Designing a nanobody against an XRE family regulator

An aspartate on a helix of the target, an XRE family transcriptional regulator from Coriobacteriales, meets two loops of the starting nanobody at once. All structures and binding outcomes here are computed predictions, not measurements.

Target: MLQLKRLRKERGMTAREMAAKLGMKADTYGKWEYGVNGMSIENVCAVADVLDVTLDELVGRPVSVSALAERKTYLTNLYERCEDGRRDTLIKTAESFAELDSLRQKGAR

Starting nanobody: EVQLVESGGGVVQPGGSLRLSCAASGFAISDFPMYWYRQAAGIERELIATIFRYGRGVYVDSVKGRFTISRDNSENTMYLQMNSLRAEDTGLYYCARNNRARSGSMYWGQGTLVTVSS

Backbone model:
Amino acid sequence: MLQLKRLRKERGMTAREMAAKLGMKADTYGKWEYGVNGMSIENVCAVADVLDVTLDELVGRPVSVSALAERKTYLTNLYERCEDGRRDTLIKTAESFAELDSLRQKGAR
Amino acid sequence: EVQLVESGGGVVQPGGSLRLSCAASGFAISDFPMYWYRQAAGIERELIATIFRYGRGVYVDSVKGRFTISRDNSENTMYLQMNSLRAEDTGLYYCARNNRARSGSMYWGQGTLVTVSS
Repeated sequence: MLQLKRLRKERGMTAREMAAKLGMKADTYGKWEYGVNGMSIENVCAVADVLDVTLDELVGRPVSVSALAERKTYLTNLYERCEDGRRDTLIKTAESFAELDSLRQKGAR
Repeated sequence: EVQLVESGGGVVQPGGSLRLSCAASGFAISDFPMYWYRQAAGIERELIATIFRYGRGVYVDSVKGRFTISRDNSENTMYLQMNSLRAEDTGLYYCARNNRARSGSMYWGQGTLVTVSS
């Protein structure tokens, strides 16, 4: 579902200003905001440019939070299935990996 | 810092041509949509052309078919080719980019003057 009207208003733009920056008639742009007409990929990209937003933001699609959430839940379930001693080992191992990756980022600088 | 410098303005006869340049610094012009505006005496600035990040130009009706927006990424410069110039095209021409630090505002150049007179 396109977020055109909300994003336009947040930026203080009138529909006429939006249409002008897109090189189109205000009436035609208005039909996009009401969902009457479909938009080509090229037009979606042009709208994202004028609004200065990502395509995900424009269509109202959350970035793969569900995939990350599933990975976090899976890791939590594995942790809970371990005995206390192994839980401690998991935490220490994770800390070591995180520290190593932080040093690699600093060293790459 | 973001800087935009227009050049190429001058005096031409009706029907003549000019090519305006907008030299950009502080950012890569390929990373942003860019705009041309113009301002006649006593009137607010009006948008006349947009070039999108993927390179397509679009225009307001009053200049469509006569003006062409383009850019050269290697020179970090945007252009406006103006053909079939008319007296009503007279004005101060500005290039512009959205200001991401302050939504709703723009970075502007100083402008270059175009005068179309017989």

Numbering is sequential along each chain, with no antibody scheme. The aspartate is target D49, which touches the nanobody's P33 in the CDR1 loop and R53 in CDR2. Nearby, the target offers two more acids, E42 and D52, and a patch around K21, L22 and A46. Each variant makes one swap in the running best, initially the starting nanobody, and is compared with it.

Problem: Rate T50W in CDR2: helps, hurts, or neutral?

Solution: It hurts badly in the prediction. The threonine hydrogen-bonds to the backbone of target K21, while the tryptophan variant has no reliable placement. The large ring probably cannot fit so close to the target's main chain.

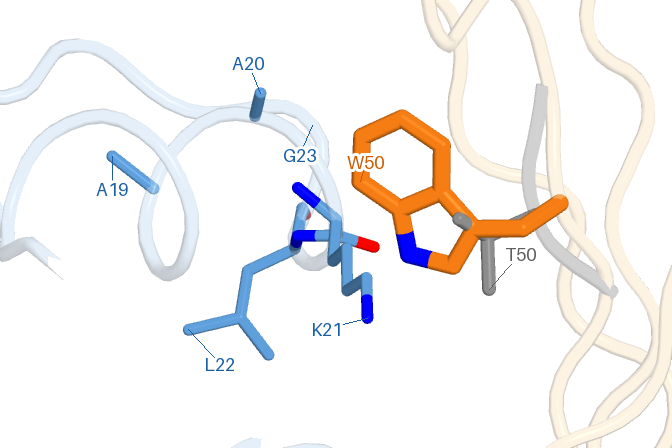
T50W laid onto the earlier pose, with the old side chain gray, the new one orange and target A19 to G23 blue. Dashes in these pictures mark polar contacts in a single prediction; the text follows the consensus of the predictions, so the two can differ.

Problem: Does binding survive S103P in CDR3 intact?

Solution: Yes, and it is predicted to improve. Serine only grazes target R11, whereas proline rests against it and may also stiffen the loop. S103P joins the running best.

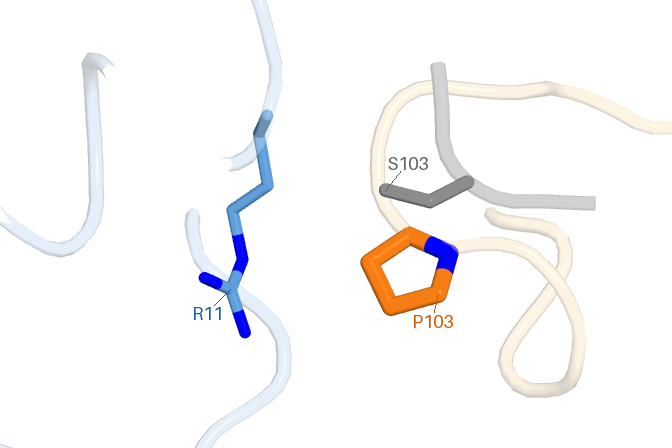
S103P beside target R11.

Problem: How would G104R in CDR3 change the interaction with the target?

Solution: It likely wouldn't, by the prediction. Glycine brushes target R11. Arginine lies against target R11 and G12 and hydrogen-bonds to the K9 backbone, but the nanobody's P103 loses its packing on R11. Gain and loss may cancel, and G104 stays.

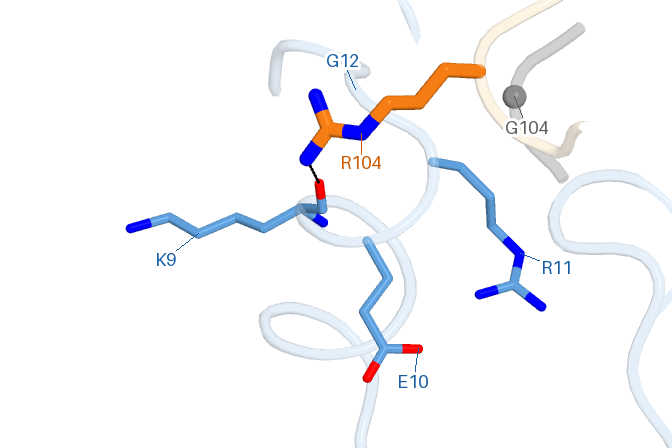
G104R with target K9, E10, R11 and G12.

Problem: Is F52Y in CDR2 helpful, harmful, or neutral?

Solution: Harmful, as modelled. Phenylalanine sits against target L22 and A46, and tyrosine keeps only A46. Its polar hydroxyl probably suits this greasy spot poorly.

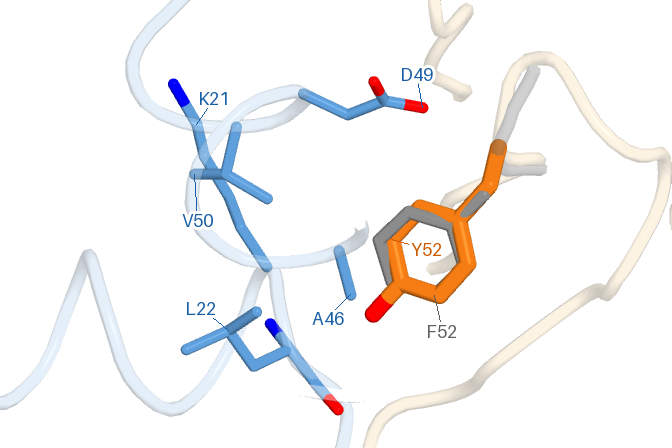
F52Y among target K21, L22, A46, D49 and V50.

Problem: Does binding come through Y35K in CDR1 intact?

Solution: No, predicted binding weakens sharply. Tyrosine lies against target K21, and with lysine no dependable complex emerges. Replacing a broad ring with a like charge beside K21 is a plausible cause.

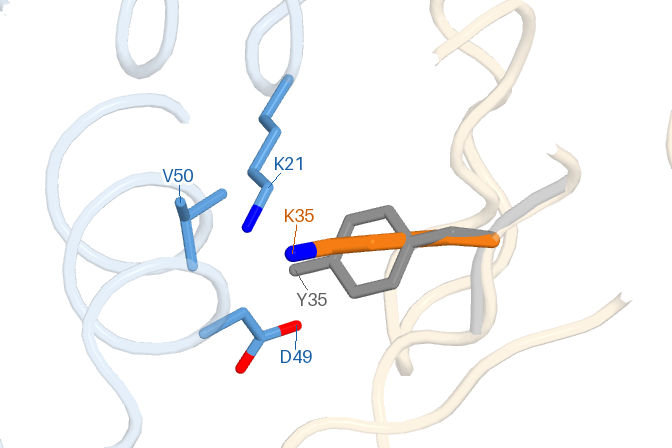
Y35K laid onto the earlier pose, near target K21, D49 and V50.

Problem: What would R53Y do to the interaction?

Solution: It is expected to weaken it greatly. Arginine holds target D49 through packing, a salt bridge and a hydrogen bond from its own backbone. Tyrosine cannot pair charges, which may be why the variant finds no convincing position.

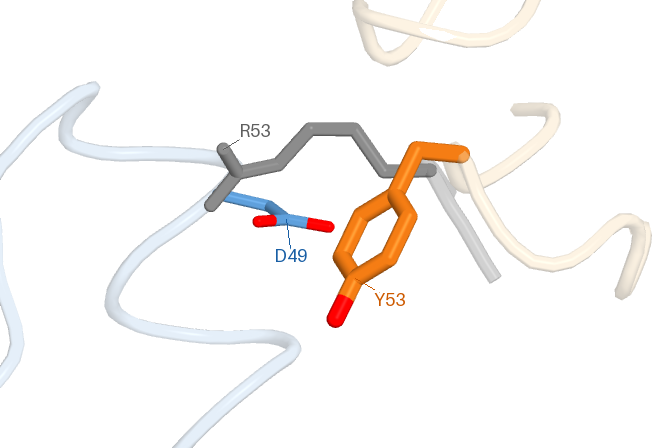
R53Y beside target D49.

Problem: Rate R53Q: helps, hurts, or neutral?

Solution: It hurts predicted binding. Glutamine still touches target D49 and hydrogen-bonds to it, but the salt bridge is gone. A neutral hydrogen bond seems only a partial substitute for the charge.

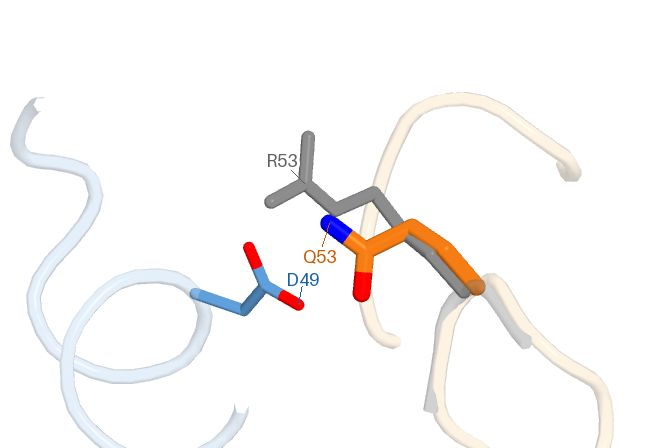
R53Q at target D49, with the old binder laid onto the new pose.

Problem: Does binding survive F52L intact?

Solution: No, it is computed to weaken. Where the ring presses on target L22 and A46, leucine merely skims K21, A46 and V50. Nanobody R53 also loses its backbone hydrogen bond to target D49, and nanobody R56 its salt bridge to target E42. Being hydrophobic is apparently not enough.

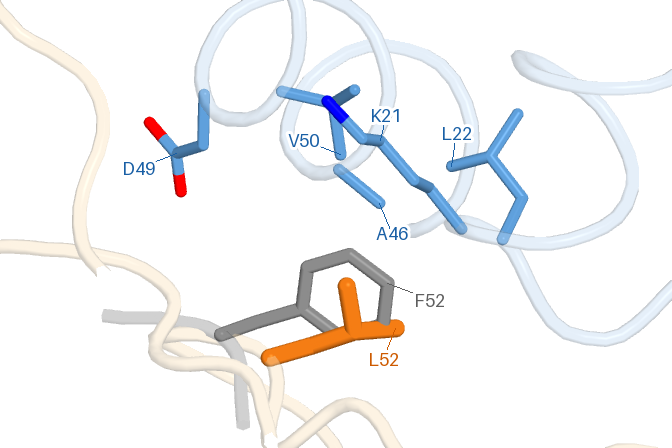
F52L with target K21, L22, A46, D49 and V50.

Problem: How would Y54S in CDR2 change the interaction?

Solution: It is predicted to strengthen it. Tyrosine leans on target E42, while serine makes no lasting contact, so the contacts do not explain the gain. Y54S joins S103P in the running best.

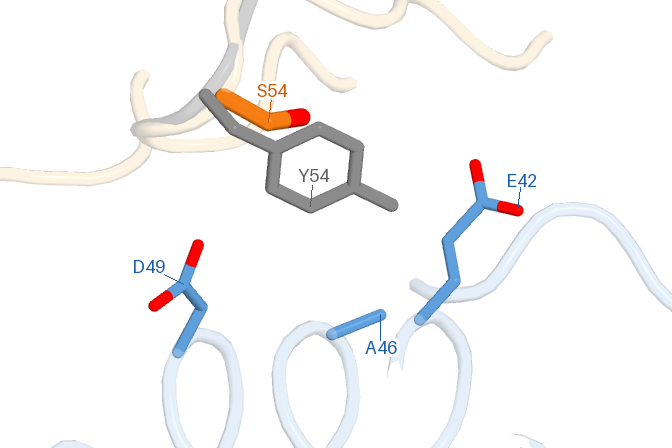
Y54S near target E42, A46 and D49.

Problem: Does R56A in CDR2 help, hurt, or do neither?

Solution: It hurts severely in the prediction. Arginine packs against target E42 and forms a salt bridge with it. Alanine keeps no stable contact, and the nanobody sits differently, suggesting that the charge pair helps orient it.

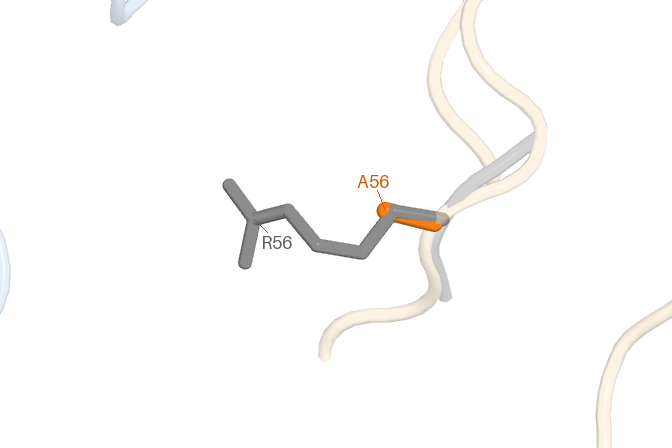
R56A with the old binder laid onto the new pose and no target residue close enough to draw.

Problem: Does binding stay intact with F52E?

Solution: No, modelled binding falls steeply. The variant cannot be placed with confidence. Trading the ring for a charge against nonpolar target L22 and A46, close to acidic D49, is probably costly.

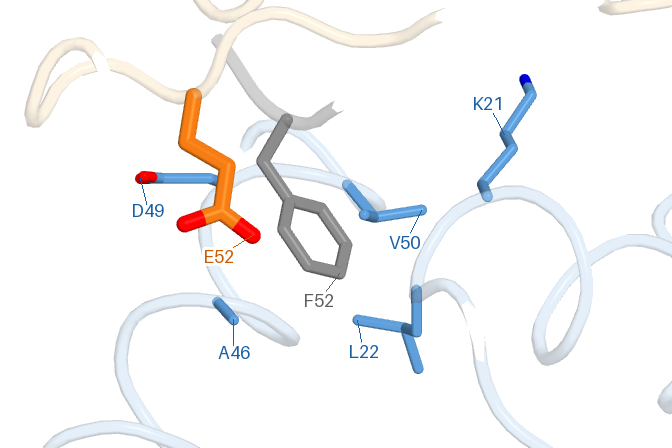
F52E among target K21, L22, A46, D49 and V50.

Problem: How would Y35N affect the interaction?

Solution: It is expected to weaken it greatly. Tyrosine's packing against target K21 disappears, and asparagine makes no consistent contact. Since a neutral replacement also fares badly, the ring itself probably matters.

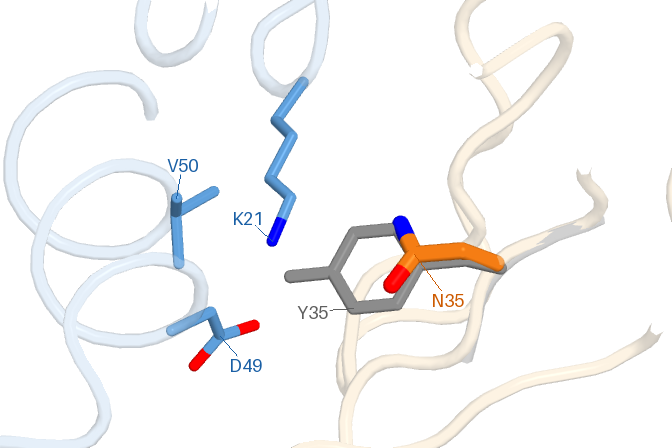
Y35N near target K21, D49 and V50.

Problem: Rate P33N: helps, hurts, or neutral?

Solution: It hurts a great deal, as computed. Asparagine touches target D49 as proline does, but the nanobody shifts. Its R53 loses the backbone hydrogen bond to D49, and its R56 loses both packing and salt bridge with target E42. Proline's rigid shape may keep these contacts aligned.

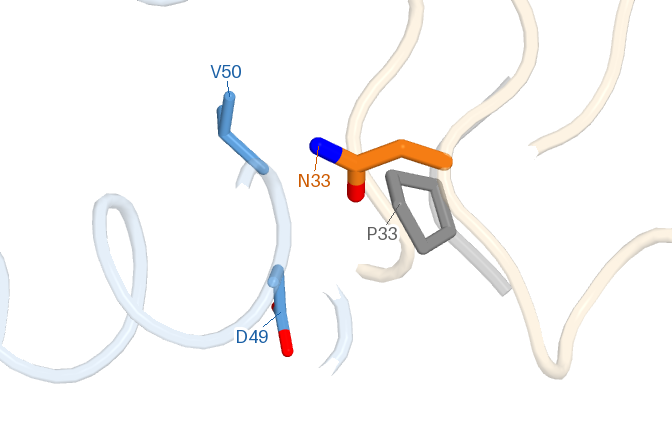
P33N beside target D49 and V50.

Problem: Does binding survive V58W in CDR2 intact?

Solution: No, it is predicted to weaken sharply. Both side chains rest on target L22 and G23, so the contacts leave the loss unexplained. Tryptophan may simply fit less well than compact valine.

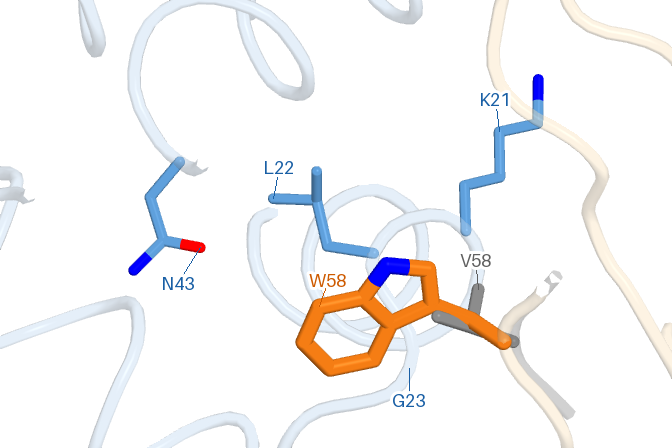
V58W with target K21, L22, G23 and N43.

Problem: How would M106L in CDR3 change the interaction?

Solution: It would strengthen it, according to the prediction. Both residues only graze target K21, but nanobody N98 gains a hydrogen bond to the backbone of target D49. The benefit may be indirect, through the way CDR3 settles. M106L joins the running best.

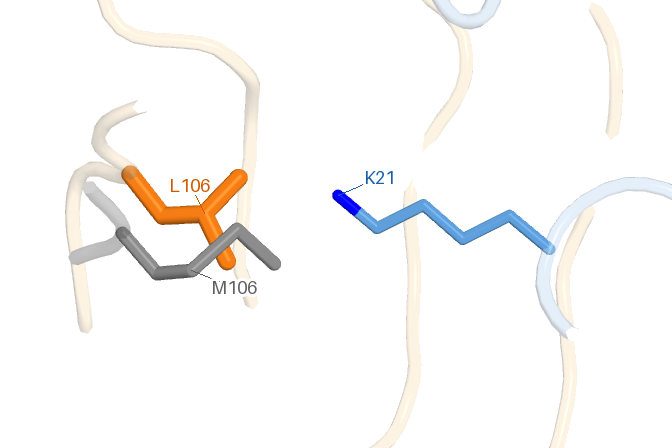
M106L near target K21.

Problem: Is F52I helpful, harmful, or neutral?

Solution: Very harmful, as modelled. With isoleucine there is no trustworthy bound arrangement. It branches close to the backbone and probably cannot mimic a flat ring lying against target L22 and A46.

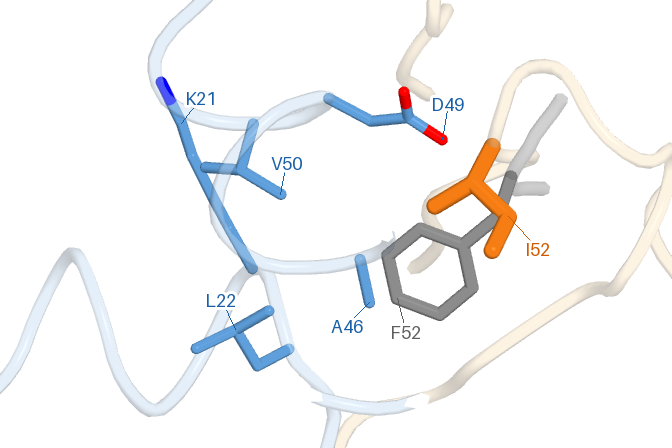
F52I with target K21, L22, A46, D49 and V50.

Problem: Does binding come through V58N intact?

Solution: No, predicted binding weakens. Asparagine keeps valine's contacts with target L22 and G23 and adds a hydrogen bond to the L22 backbone. That bond may not repay the cost of pulling a polar amide out of water.

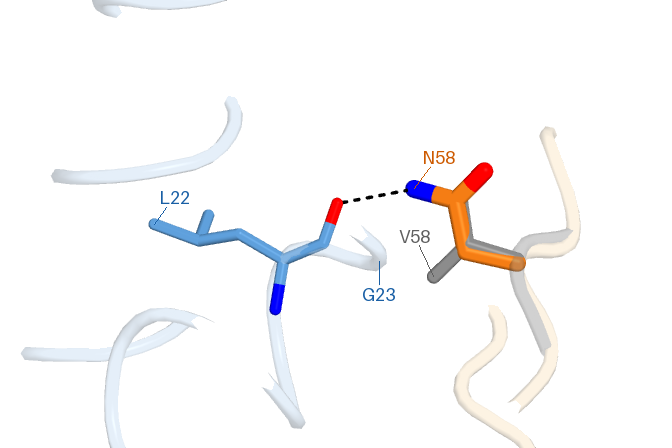
V58N at target L22 and G23, with the old binder laid onto the new pose.

The best variant overall carries S103P, Y54S and M106L. It is predicted to bind far better than the start, and its interface is modelled with confidence.

Final nanobody: EVQLVESGGGVVQPGGSLRLSCAASGFAISDFPMYWYRQAAGIERELIATIFRSGRGVYVDSVKGRFTISRDNSENTMYLQMNSLRAEDTGLYYCARNNRARPGSLYWGQGTLVTVSS

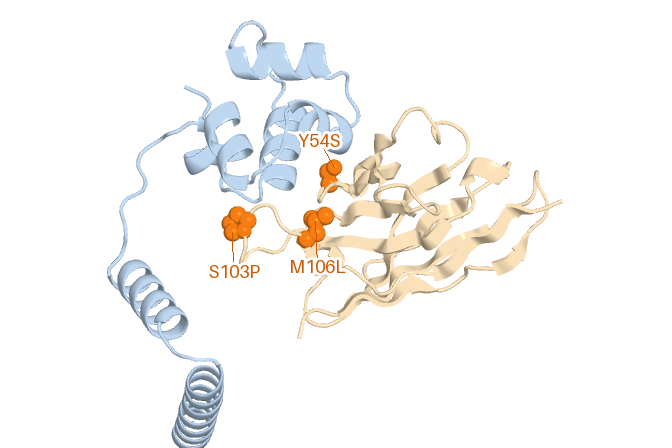
The whole final complex, target pale blue and nanobody pale orange, with side chains that differ from the start as orange spheres.

The predictions favor a binder that answers the target's acids with arginines: R53 for target D49, R56 for target E42 and, though never varied here, R100 for target D52. Around D49, they also favor the binder's rigid P33, while its N98 hydrogen-bonds to the target backbone at D49 and V50.

On the neighboring patch, they favor a close match of shape. That means phenylalanine at binder position 52 against target L22 and A46, tyrosine at 35 against target K21, a small threonine at 50 for the K21 backbone, and a compact, nonpolar valine at 58 over target L22 and G23. The binder's framework L47, also untested, covers target A20 and K21. Among the lighter contacts, proline at binder position 103 suits target R11, and serine at 54 and leucine at 106 are preferred despite hardly touching the target.

The swaps to avoid remove the charge at binder position 53 or 56, replace a ring at 33, 35 or 52, put tryptophan at 50 or 58, or make 58 polar, even for an extra hydrogen bond.